The target was a FadR-family DNA-binding transcriptional regulator from Actinomycetes.

Target sequence: MTSPDPAAGGHLERSALGSRVTDLFRAQITDGAWPVGSKIPVEAELVAWSGAGRNTVREAIGSLVQAGLLRREQGRGTFVVSTSDVSASMSRRAASIPRREGLELRLVLDAAAARIAAGRRDEADVTTLLELVRARQEAWVSGDEAARVQADSALHLAVVRATHNTLLVEVYAGLLSVFEEVLVDDVASETDHLAQLHQDLVDAIVAQDGTGAADTMSALLQPMIDELG

Starting nanobody (VHH), numbered sequentially along the chain: QLQLQESGPGLVKPSETLSLTCTVSGGPILGGNYQFGWIRQPPGKGLEWIGHINFRGNIYYNPSLENRVTISVDTSKNQFSLKLSSVTAADTAVYYCARSEGPSIKFEHRGQGTLVTVSS

Predicted complex (target, then binder):
């Protein structure tokens, strides 16, 4: 014949509701209903839709901004910036790292990814890698530095995707801008030797030669690290 | 023109499951440009979103109801359904199936509505 404790039940229900509202909004981002670059519905619409109070909605949005999935733009609304809180966290942690540490991290990740990719790549990966190594060479002929950086990043990201390890891809993607920054000078001074090493990397993965792929990646990056002395 | 029509029992006993079906005509539930869902209006209160299906077939539920609600799609009949379990008098409401265009979450286009009363 005792009534439930209203204070305890009410507090627990509000805390659980807030978490579920945050999860509802996160699902819109991760499922693509709110695409990267798009403006999310305004606060009044989210309140009406979710049935949650205004403060609950604000806290849910604030949590997603802090996680790096959303960004507020004063006077313009709230925008989706990433579908992965892991990638966003990596990007924030890696901002402004020393060039040597950036190259060392890239060597560790790229060499290991190349070895794994050689063992796991499928035929779609092969097609993508062959297209991207060709596109990289064409970007160097173009002389456009931004195109060179983008083509190099696309190739190395595709190697990581060929591992079929989703968490590794998310971590690597969050570090891409840092890796691009540490390579700007090297990308501008490509040699025939470096171009051949990128072709050798792709050829090793296509041939399912994990040791050869890893060694080629080390040959690409270790000299850059050694020059920093 | 897309049309929505609710069907199902108007009286449900407490602790039982409320079950409603929405028949959609004039366009498909999946693969089109609309999201389809259920909303309700309890007596003397505003509209409450229950859940919906997006363009890709993903289903989302109101967080306060999610452990009692199931929405399903029957593409062969172009229908989607609501089941709300363990009902109480608080679940008495006019129930509407509804749609939103594109990514909108407003659900302004609704069927005629059906009153469901939870009573012993």
């Amino acid at each position: 014949m005792t009534s439930p404790d209203p204070a305890a039940g009410g507090h627990l229900e509000r805390s659980a509701l807030g978490s579920r509202v945050t999860d509802l909004f996160r699902a819109q981002i991760t499922d693509g209903a709110w695409p990267v670059g798009s403006k999310i519905p305004v606060e009044a619409e989210l309140v009406a839709w979710s049935g949650a109070g205004r403060n609950t909605v604000r806290e849910a949005i604030g949590s997603l901004v802090q996680a790096g999935l959303l960004r507020r733009e004063q006077g313009r609304g709230t925008f989706v910036v990433s579908t992965s809180d892991v990638s966003a966290s990596m990007s924030r942690r890696a901002a402004s790292i020393p060039r040597r540490e950036g190259l060392e991290l890239r060597l560790v990740l790229d060499a290991a990814a190349a070895r794994i990719a050689a063992g796991r790549r499928d035929e779609a990966d092969v097609t993508t890698l062959l297209e991207l190594v060709r596109a990289r060479q064409e970007a160097w002929v173009s002389g456009d530095e931004a195109a060179r950086v983008q083509a190099d990043s696309a190739l190395h990201l595709a190697v990581v995707r060929a591992t079929h390890n989703t968490l590794l891809v998310e971590v690597y993607a969050g570090l891409l801008s840092v890796f691009e920054e540490v390579l700007v000078d090297d990308v501008a001074s490509e040699t025939d030797h470096l171009a051949q090493l990128h072709q050798d990397l792709v050829d090793a993965i296509v041939a399912q030669d994990g040791t050869g792929a890893a060694d080629t990646m080390s040959a690409l990056l270790q000299p850059m690290i050694d020059e920093l002395g | 023109q897309l049309q929505l029509q609710e069907s199902g029992p108007g009286l449900v006993k407490p602790s039982e499951t409320l079950s409603l079906t929405c028949t959609v005509s004039g366009g498909p539930i999946l693969g089109g440009n609309y999201q389809f869902g259920w909303i309700r209006q309890p007596p003397g209160k505003g509209l409450e979103w229950i859940g919906h299906i997006n363009f890709r077939g993903n289903i989302y539920y109101n967080p306060s109801l999610e452990n009692r609600v199931t929405i399903s799609v029957d593409t062969s009949k172009n229908q989607f359904s609501l089941k709300l379990s363990s009902v109480t008098a608080a679940d008495t409401a006019v129930y509407y199936c509804a749609r939103s265009e594109g990514p909108s979450i407003k659900f302004e286009h609704r069927g005629q509505g059906t009153l469901v009363t939870v009573s012993s």

All structures and outcomes below were computed rather than measured, so every statement about binding is a prediction from a modelled interface.

The first mutant carried two swaps in the binder's CDR3, Pro103Leu and Ile105Leu. In the starting design, Pro103 only grazed target Ala33, whereas Ile105 lay against target Pro41 and the helical residues Glu45, Leu46 and Trp49. Taken together, the swaps were predicted to make binding far weaker than in the starting design, which remained the running best. The mutant could not be placed reliably on the target, so its contacts were unknown. Losing the proline may have loosened the loop, or leucine may have fitted poorly where isoleucine had been, but this mutant could not separate the two effects.

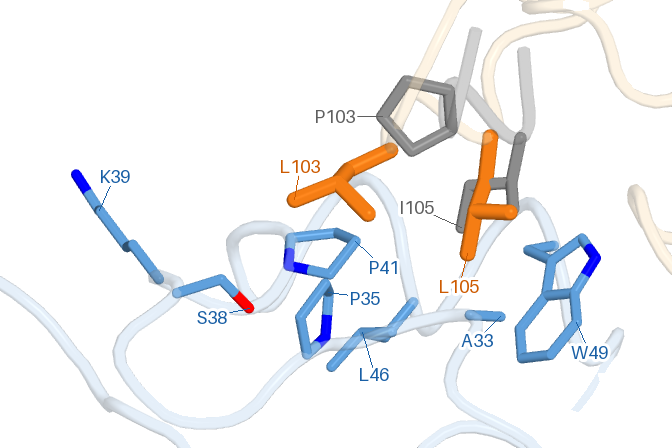
Binder swaps Pro103Leu and Ile105Leu with target residues including Ala33, Pro41, Leu46 and Trp49, showing old side chains in gray, new ones in orange and target residues in blue. Here and below, any dashes link polar atoms that lie close in one sampled model; a bond that most other predictions lack is treated as absent in the text.

Gly31Ser in CDR1 was combined with Asn54Ser in CDR2. Binder Gly31 had no consistent contact with the target, and Asn54 made only a glancing one with target Ala33. In short, the prediction was better binding, and both swaps were carried forward in the new running best. Neither serine engaged the target steadily, although binder Arg56 now rested against target Gly32. The benefit may therefore have been indirect, through a change in how the loops sat, and it could not be assigned to either swap.

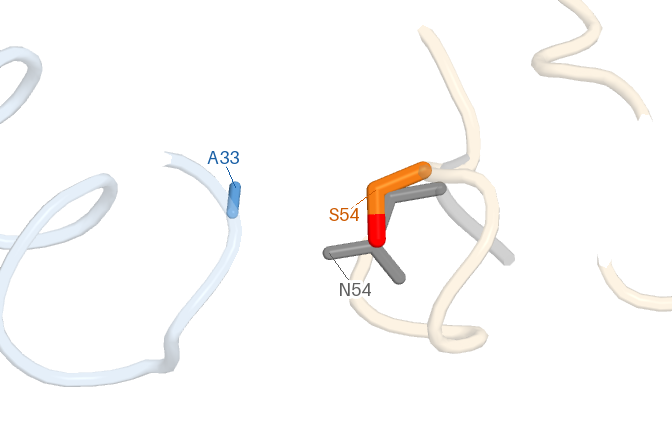
Binder swap Asn54Ser beside target Ala33.

The next mutant paired Arg56Met with Tyr60Ser, both in CDR2. In the running best, Arg56 touched target Gly32, while Tyr60 lay across target Leu24, Ala27, Gln28 and Asp31 and hydrogen-bonded to Asp31. Introduced into the binder, these swaps severely compromised the predicted affinity and were not kept. No dependable bound arrangement emerged. Serine retains a hydroxyl but is too short to cover a helix face as a tyrosine ring does, which offered a plausible explanation, although removing the charge at position 56 could also have contributed.

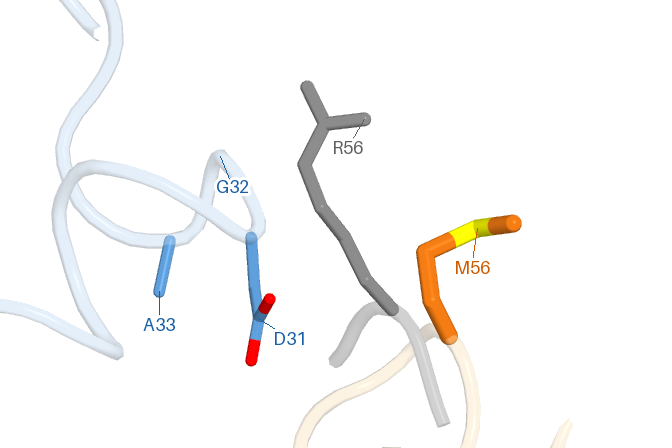
Binder swap Arg56Met, laid onto the earlier design's pose, with target Asp31, Gly32 and Ala33.

Asn58Lys in CDR2 was tested with Ile105Leu in CDR3. Asn58 had rested on target Asp31, and Ile105 on target Pro41, Glu45, Leu46 and Trp49. Taken as a pair, the swaps were expected to leave the binder far less tightly bound than the running best, and both were dropped. The modelled complex was too uncertain to yield contacts. A lysine near an aspartate might in principle form a salt bridge, but there was no evidence of one here. Ile105Leu had now appeared in two poor mutants, which cast suspicion on it without isolating it.

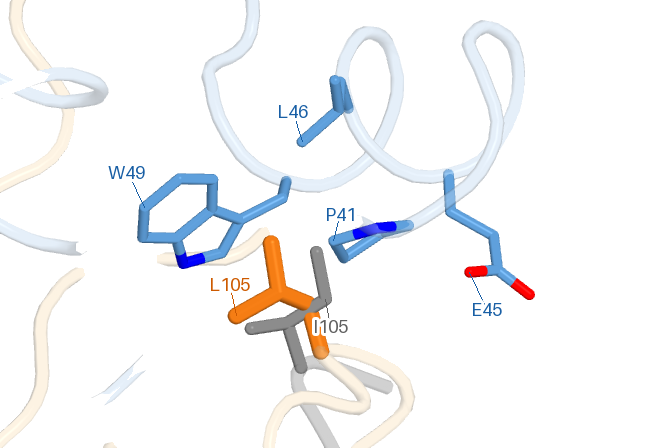
Binder swap Ile105Leu among target Pro41, Glu45, Leu46 and Trp49.

Another CDR2 mutant carried Arg56Tyr and Tyr60Glu. It replaced the arginine that met target Gly32 and the tyrosine that spanned the target helix from Leu24 to Asp31. The computed result, briefly, was much worse binding, so the running best stood. The binder found no well-defined position on the target. Glutamate at position 60 would have put a negative charge near target Asp31 and taken an aromatic ring away from Leu24 and Ala27, both probably unfavorable. The separate effect of tyrosine at position 56 was unknown.

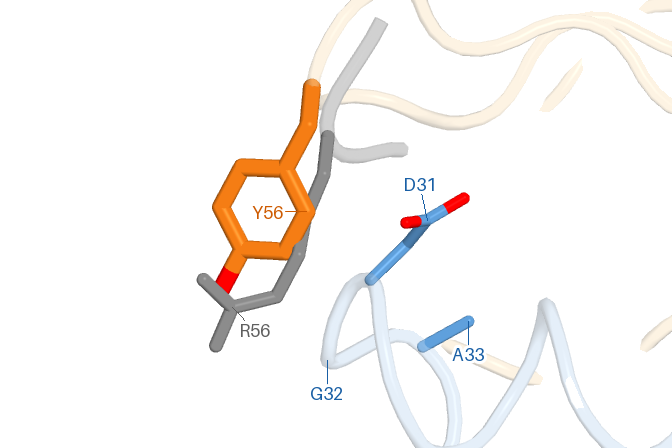
Binder swap Arg56Tyr, superimposed on the earlier design's pose, near target Asp31, Gly32 and Ala33.

Tyr60Asn was then made as a single swap, replacing the side chain that contacted target Leu24, Ala27 and Gln28 and hydrogen-bonded to Asp31. Once in the binder, it gave a lower modelled affinity and was not retained. Asn60 touched only target Leu24. Binder Asn58 gained a hydrogen bond to target Asp31, but binder His52 lost its contact with target Trp49, and binder Arg56 parted from target Gly32. The short amide apparently could supply neither the ring's surface nor the hydroxyl's reach, and the new hydrogen bond nearby did not make up the difference.

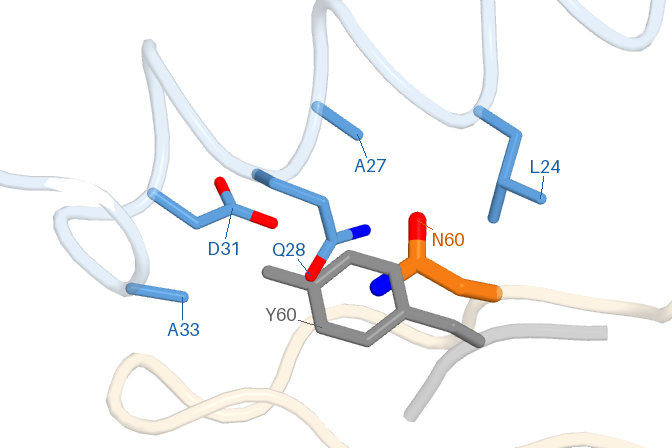
Binder swap Tyr60Asn with target Leu24, Ala27, Gln28, Asp31 and Ala33.

Arg56Gln in CDR2 was combined with Phe107Asp in CDR3. Arg56 had lain against target Gly32, and Phe107 had only brushed target Trp49. Taken as a whole, this mutant was predicted to bind far less tightly than the running best and was set aside. No trustworthy complex was obtained, and the modest contacts of the original residues did not explain so large a loss. Phe107 may have supported the shape of CDR3 in a way that a small, charged aspartate could not, but a cost from Arg56Gln was also possible.

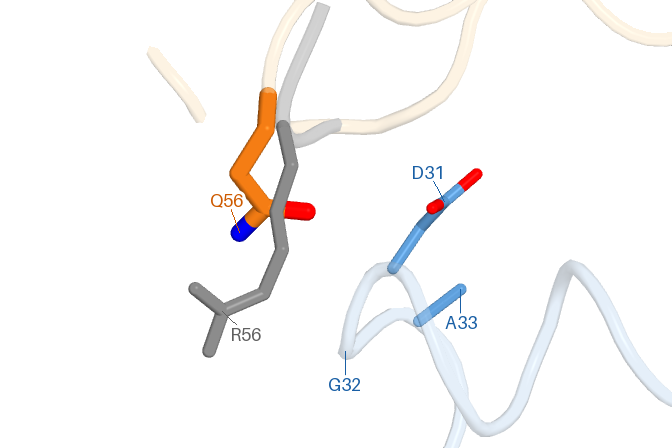
Binder swap Arg56Gln, laid onto the earlier design's pose, beside target Asp31, Gly32 and Ala33.

The following mutant joined Phe55Val in CDR2 to Ile105Arg in CDR3. Phe55 had made marginal contact with target Ala33, while Ile105 had occupied the target patch formed by Pro41, Glu45, Leu46 and Trp49. In brief, much worse binding was expected, and neither swap was kept. The way this mutant would sit on the target was unresolved. Although target Glu45 offered arginine a possible partner, the rest of the patch was largely nonpolar and probably ill suited to a long, charged side chain. Any share of the loss due to Phe55Val could not be separated.

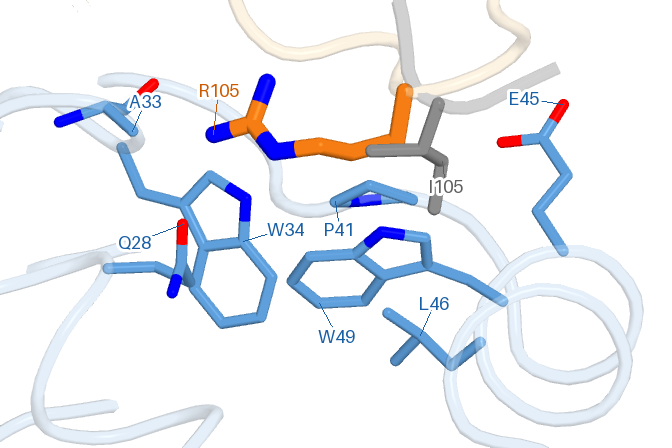
Binder swap Ile105Arg with target residues including Trp34, Pro41, Glu45, Leu46 and Trp49.

Arg56Lys changed only the CDR2 residue that rested on target Gly32. Introduced into the binder, it improved the predicted affinity and joined Gly31Ser and Asn54Ser in the running best. Lys56 made only light contact with target Asp31 and Gly32, so the contacts did not account for the gain. One possibility was that lysine kept a positive charge near the acidic Asp31 while its smaller end group was easier to accommodate at the end of the target helix.

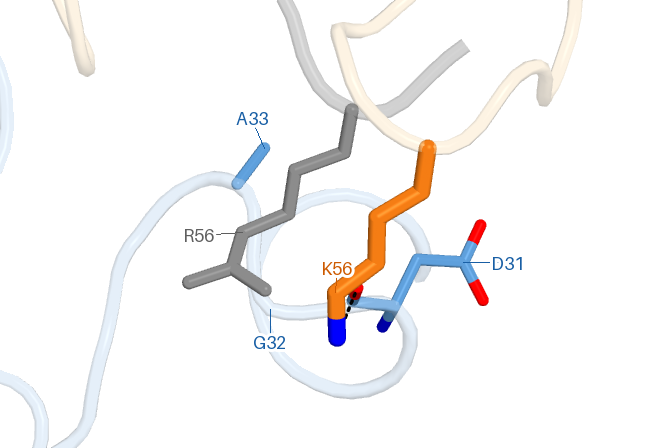
Binder swap Arg56Lys near target Asp31, Gly32 and Ala33.

Ile105Gly removed the CDR3 side chain that lay against target Pro41, Glu45, Leu46 and Trp49. Taken alone, the swap was predicted to make binding far weaker than in the running best, and it was discarded. The mutant had no reliable placement on the target. Because nothing else had changed, the loss could be traced to position 105. Glycine presumably left the nonpolar patch uncovered and may also have made the loop more flexible.

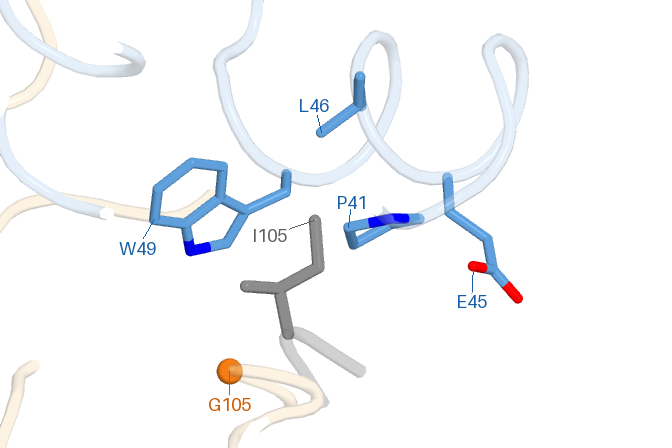
Binder swap Ile105Gly with target Pro41, Glu45, Leu46 and Trp49.

Tyr60Asn was tested again, now with Lys56 present. In this background, Tyr60 contacted target Leu24, Ala27 and Gln28 and hydrogen-bonded to Asp31. Put briefly, the prediction was worse binding, and the tyrosine stayed. Asn60 again reached only target Leu24, and binder His52 again lost contact with target Trp49. Binder Ser54 and Lys56 settled against target Asp31, and Lys56 gained a hydrogen bond to the backbone of target Thr30. In both backgrounds, then, new contacts elsewhere in CDR2 seemed unable to replace the tyrosine's broad hold on the helix.

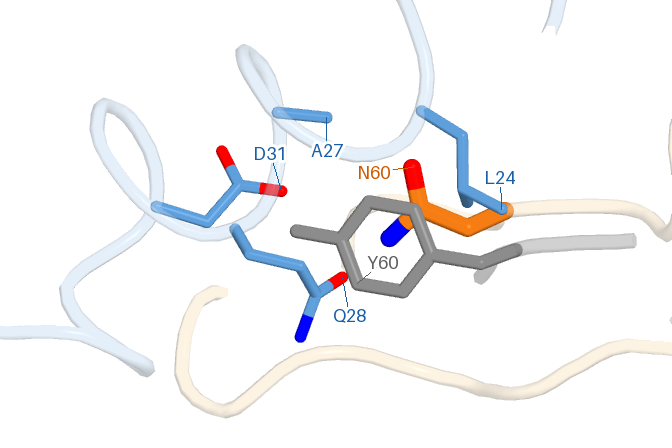
Binder swap Tyr60Asn beside target Leu24, Ala27, Gln28 and Asp31.

Tyr60Lys in CDR2 was paired with Ile105Leu in CDR3. Tyr60 had engaged target Leu24, Ala27, Gln28 and Asp31, and Ile105 had engaged target Pro41, Glu45, Leu46 and Trp49. Placed in the binder, the two swaps greatly reduced the computed affinity, leaving the running best unchanged. No contacts could be assigned with confidence. Lysine could complement the charge of target Asp31 but lacked a flat ring to lay on the helix. Its effect, however, could not be distinguished from that of the accompanying leucine.

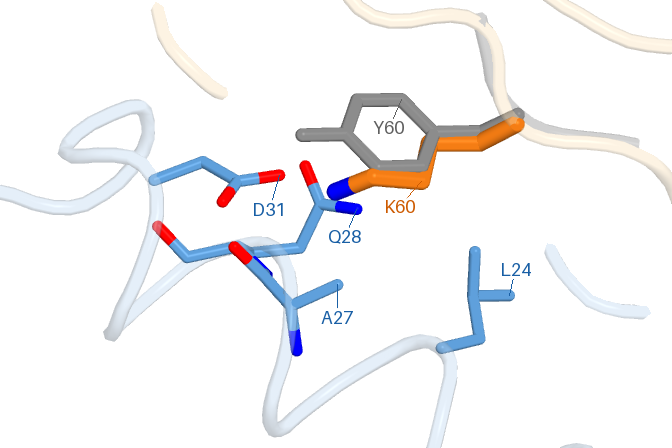
Binder swap Tyr60Lys, superimposed on the earlier design's pose, with target Leu24, Ala27, Gln28 and Asp31.

A further mutant carried Asn58Val in CDR2 and Ile105Trp in CDR3. Asn58 had touched target Asp31, and Ile105 had sat among target Pro41, Glu45, Leu46 and Trp49. Taken together, the swaps gave a mutant expected to bind far less tightly than the running best, and neither was carried forward. Its bound geometry remained uncertain. Tryptophan is hydrophobic but may have been too bulky for the space that isoleucine filled, while valine would have offered no side-chain hydrogen bond to target Asp31. Either or both could have been responsible.

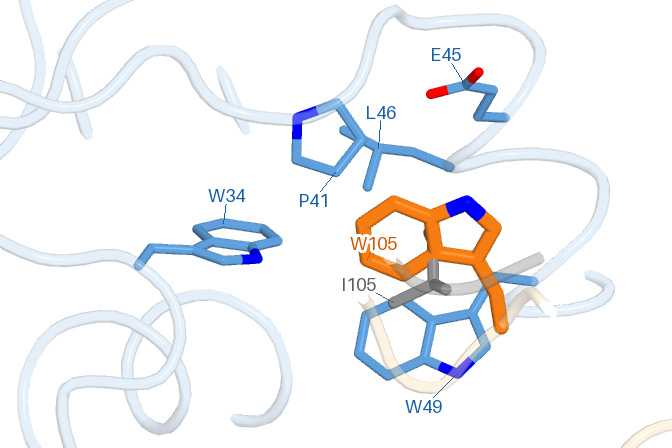
Binder swap Ile105Trp among target Trp34, Pro41, Glu45, Leu46 and Trp49.

Ile105Leu was then examined by itself, exchanging the side chain on target Pro41, Glu45, Leu46 and Trp49 for its isomer. In short, the prediction was much worse binding, and isoleucine was retained. Even this conservative swap left no convincing bound arrangement. Leucine matches isoleucine in size and nearly in hydrophobicity but branches one carbon farther from the backbone, so the fit to the patch, or the conformation of the loop, probably depended on side-chain shape. This swap could have sufficed to explain the three earlier double mutants that contained it, leaving the individual effects of Pro103Leu, Asn58Lys and Tyr60Lys open.

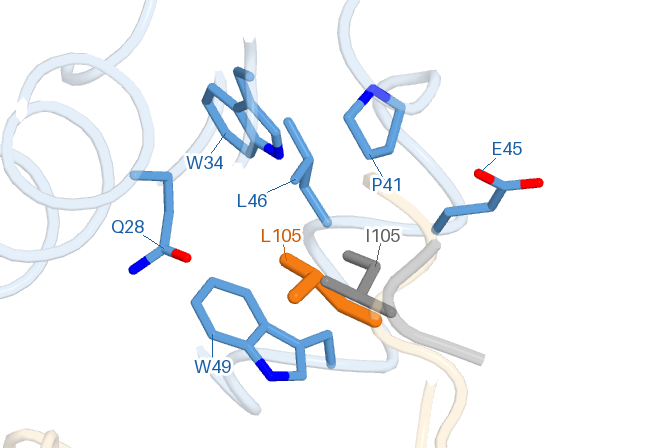
Binder swap Ile105Leu with target Gln28, Trp34, Pro41, Glu45, Leu46 and Trp49.

Gly102Pro altered a CDR3 residue that had no persistent contact with the target. Introduced into the binder, it improved the modelled affinity and entered the running best. Pro102 lay against target Ala33. In CDR2, Ser54 gained a hydrogen bond to target Asp31, Phe55 met target Gly32, and Lys56 pressed against Asp31. Binder Tyr60 lost its contact with target Gln28, as did binder Pro63 with target Val21. Proline probably helped by adding a small nonpolar contact and by stiffening the backbone next to binder Pro103, which may have seated the binder more closely on the target loop.

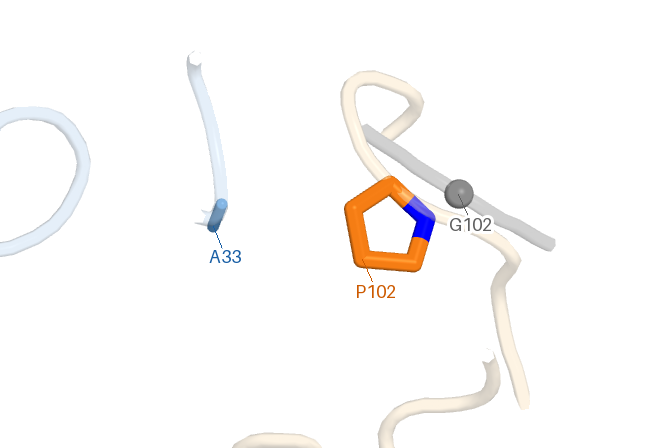
Binder swap Gly102Pro beside target Ala33.

The best design overall carried Gly31Ser, Asn54Ser, Arg56Lys and Gly102Pro. It was predicted to bind far better than the starting design, with moderate confidence in the modelled interface.

Final sequence: QLQLQESGPGLVKPSETLSLTCTVSGGPILSGNYQFGWIRQPPGKGLEWIGHISFKGNIYYNPSLENRVTISVDTSKNQFSLKLSSVTAADTAVYYCARSEPPSIKFEHRGQGTLVTVSS

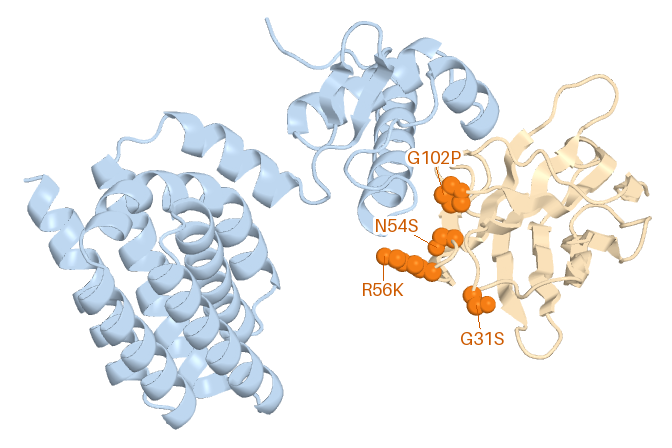
The whole final complex, with the target in pale blue, the binder in pale orange and the side chains that differ from the start as orange spheres.

Across the series, the predictions favored a binder with two anchors, Ile105 and Tyr60. Position 105 called for the compact, beta-branched, nonpolar shape of isoleucine against target Pro41, Glu45 and Trp49. Position 60 called for an aromatic ring over target Leu24 and Ala27, with a hydroxyl able to reach Asp31. Around these anchors, the predictions preferred lysine to arginine at binder position 56, proline to glycine at 102, and the pair of serines at 31 and 54. In the final model, binder Ser54, Asn58 and Tyr60 hydrogen-bonded to target Asp31 and Lys56 bonded to its backbone, while binder Phe55, Pro102 and Pro103 covered the target loop from Gly32 to Trp34.

Other contacts appeared in the model but were not tested by any swap. Binder Glu66 and Lys106 formed salt bridges with target Arg20 and Glu45, respectively, binder Pro63 contacted target Arg20, and the binder's framework Trp49 lay against target Leu24 and Trp49. The predictions argued most directly against leucine or glycine at position 105 and asparagine at position 60. Arginine or tryptophan at 105, serine or a charged residue at 60, and aspartate at 107 also appeared unfavorable, though only as parts of double mutants.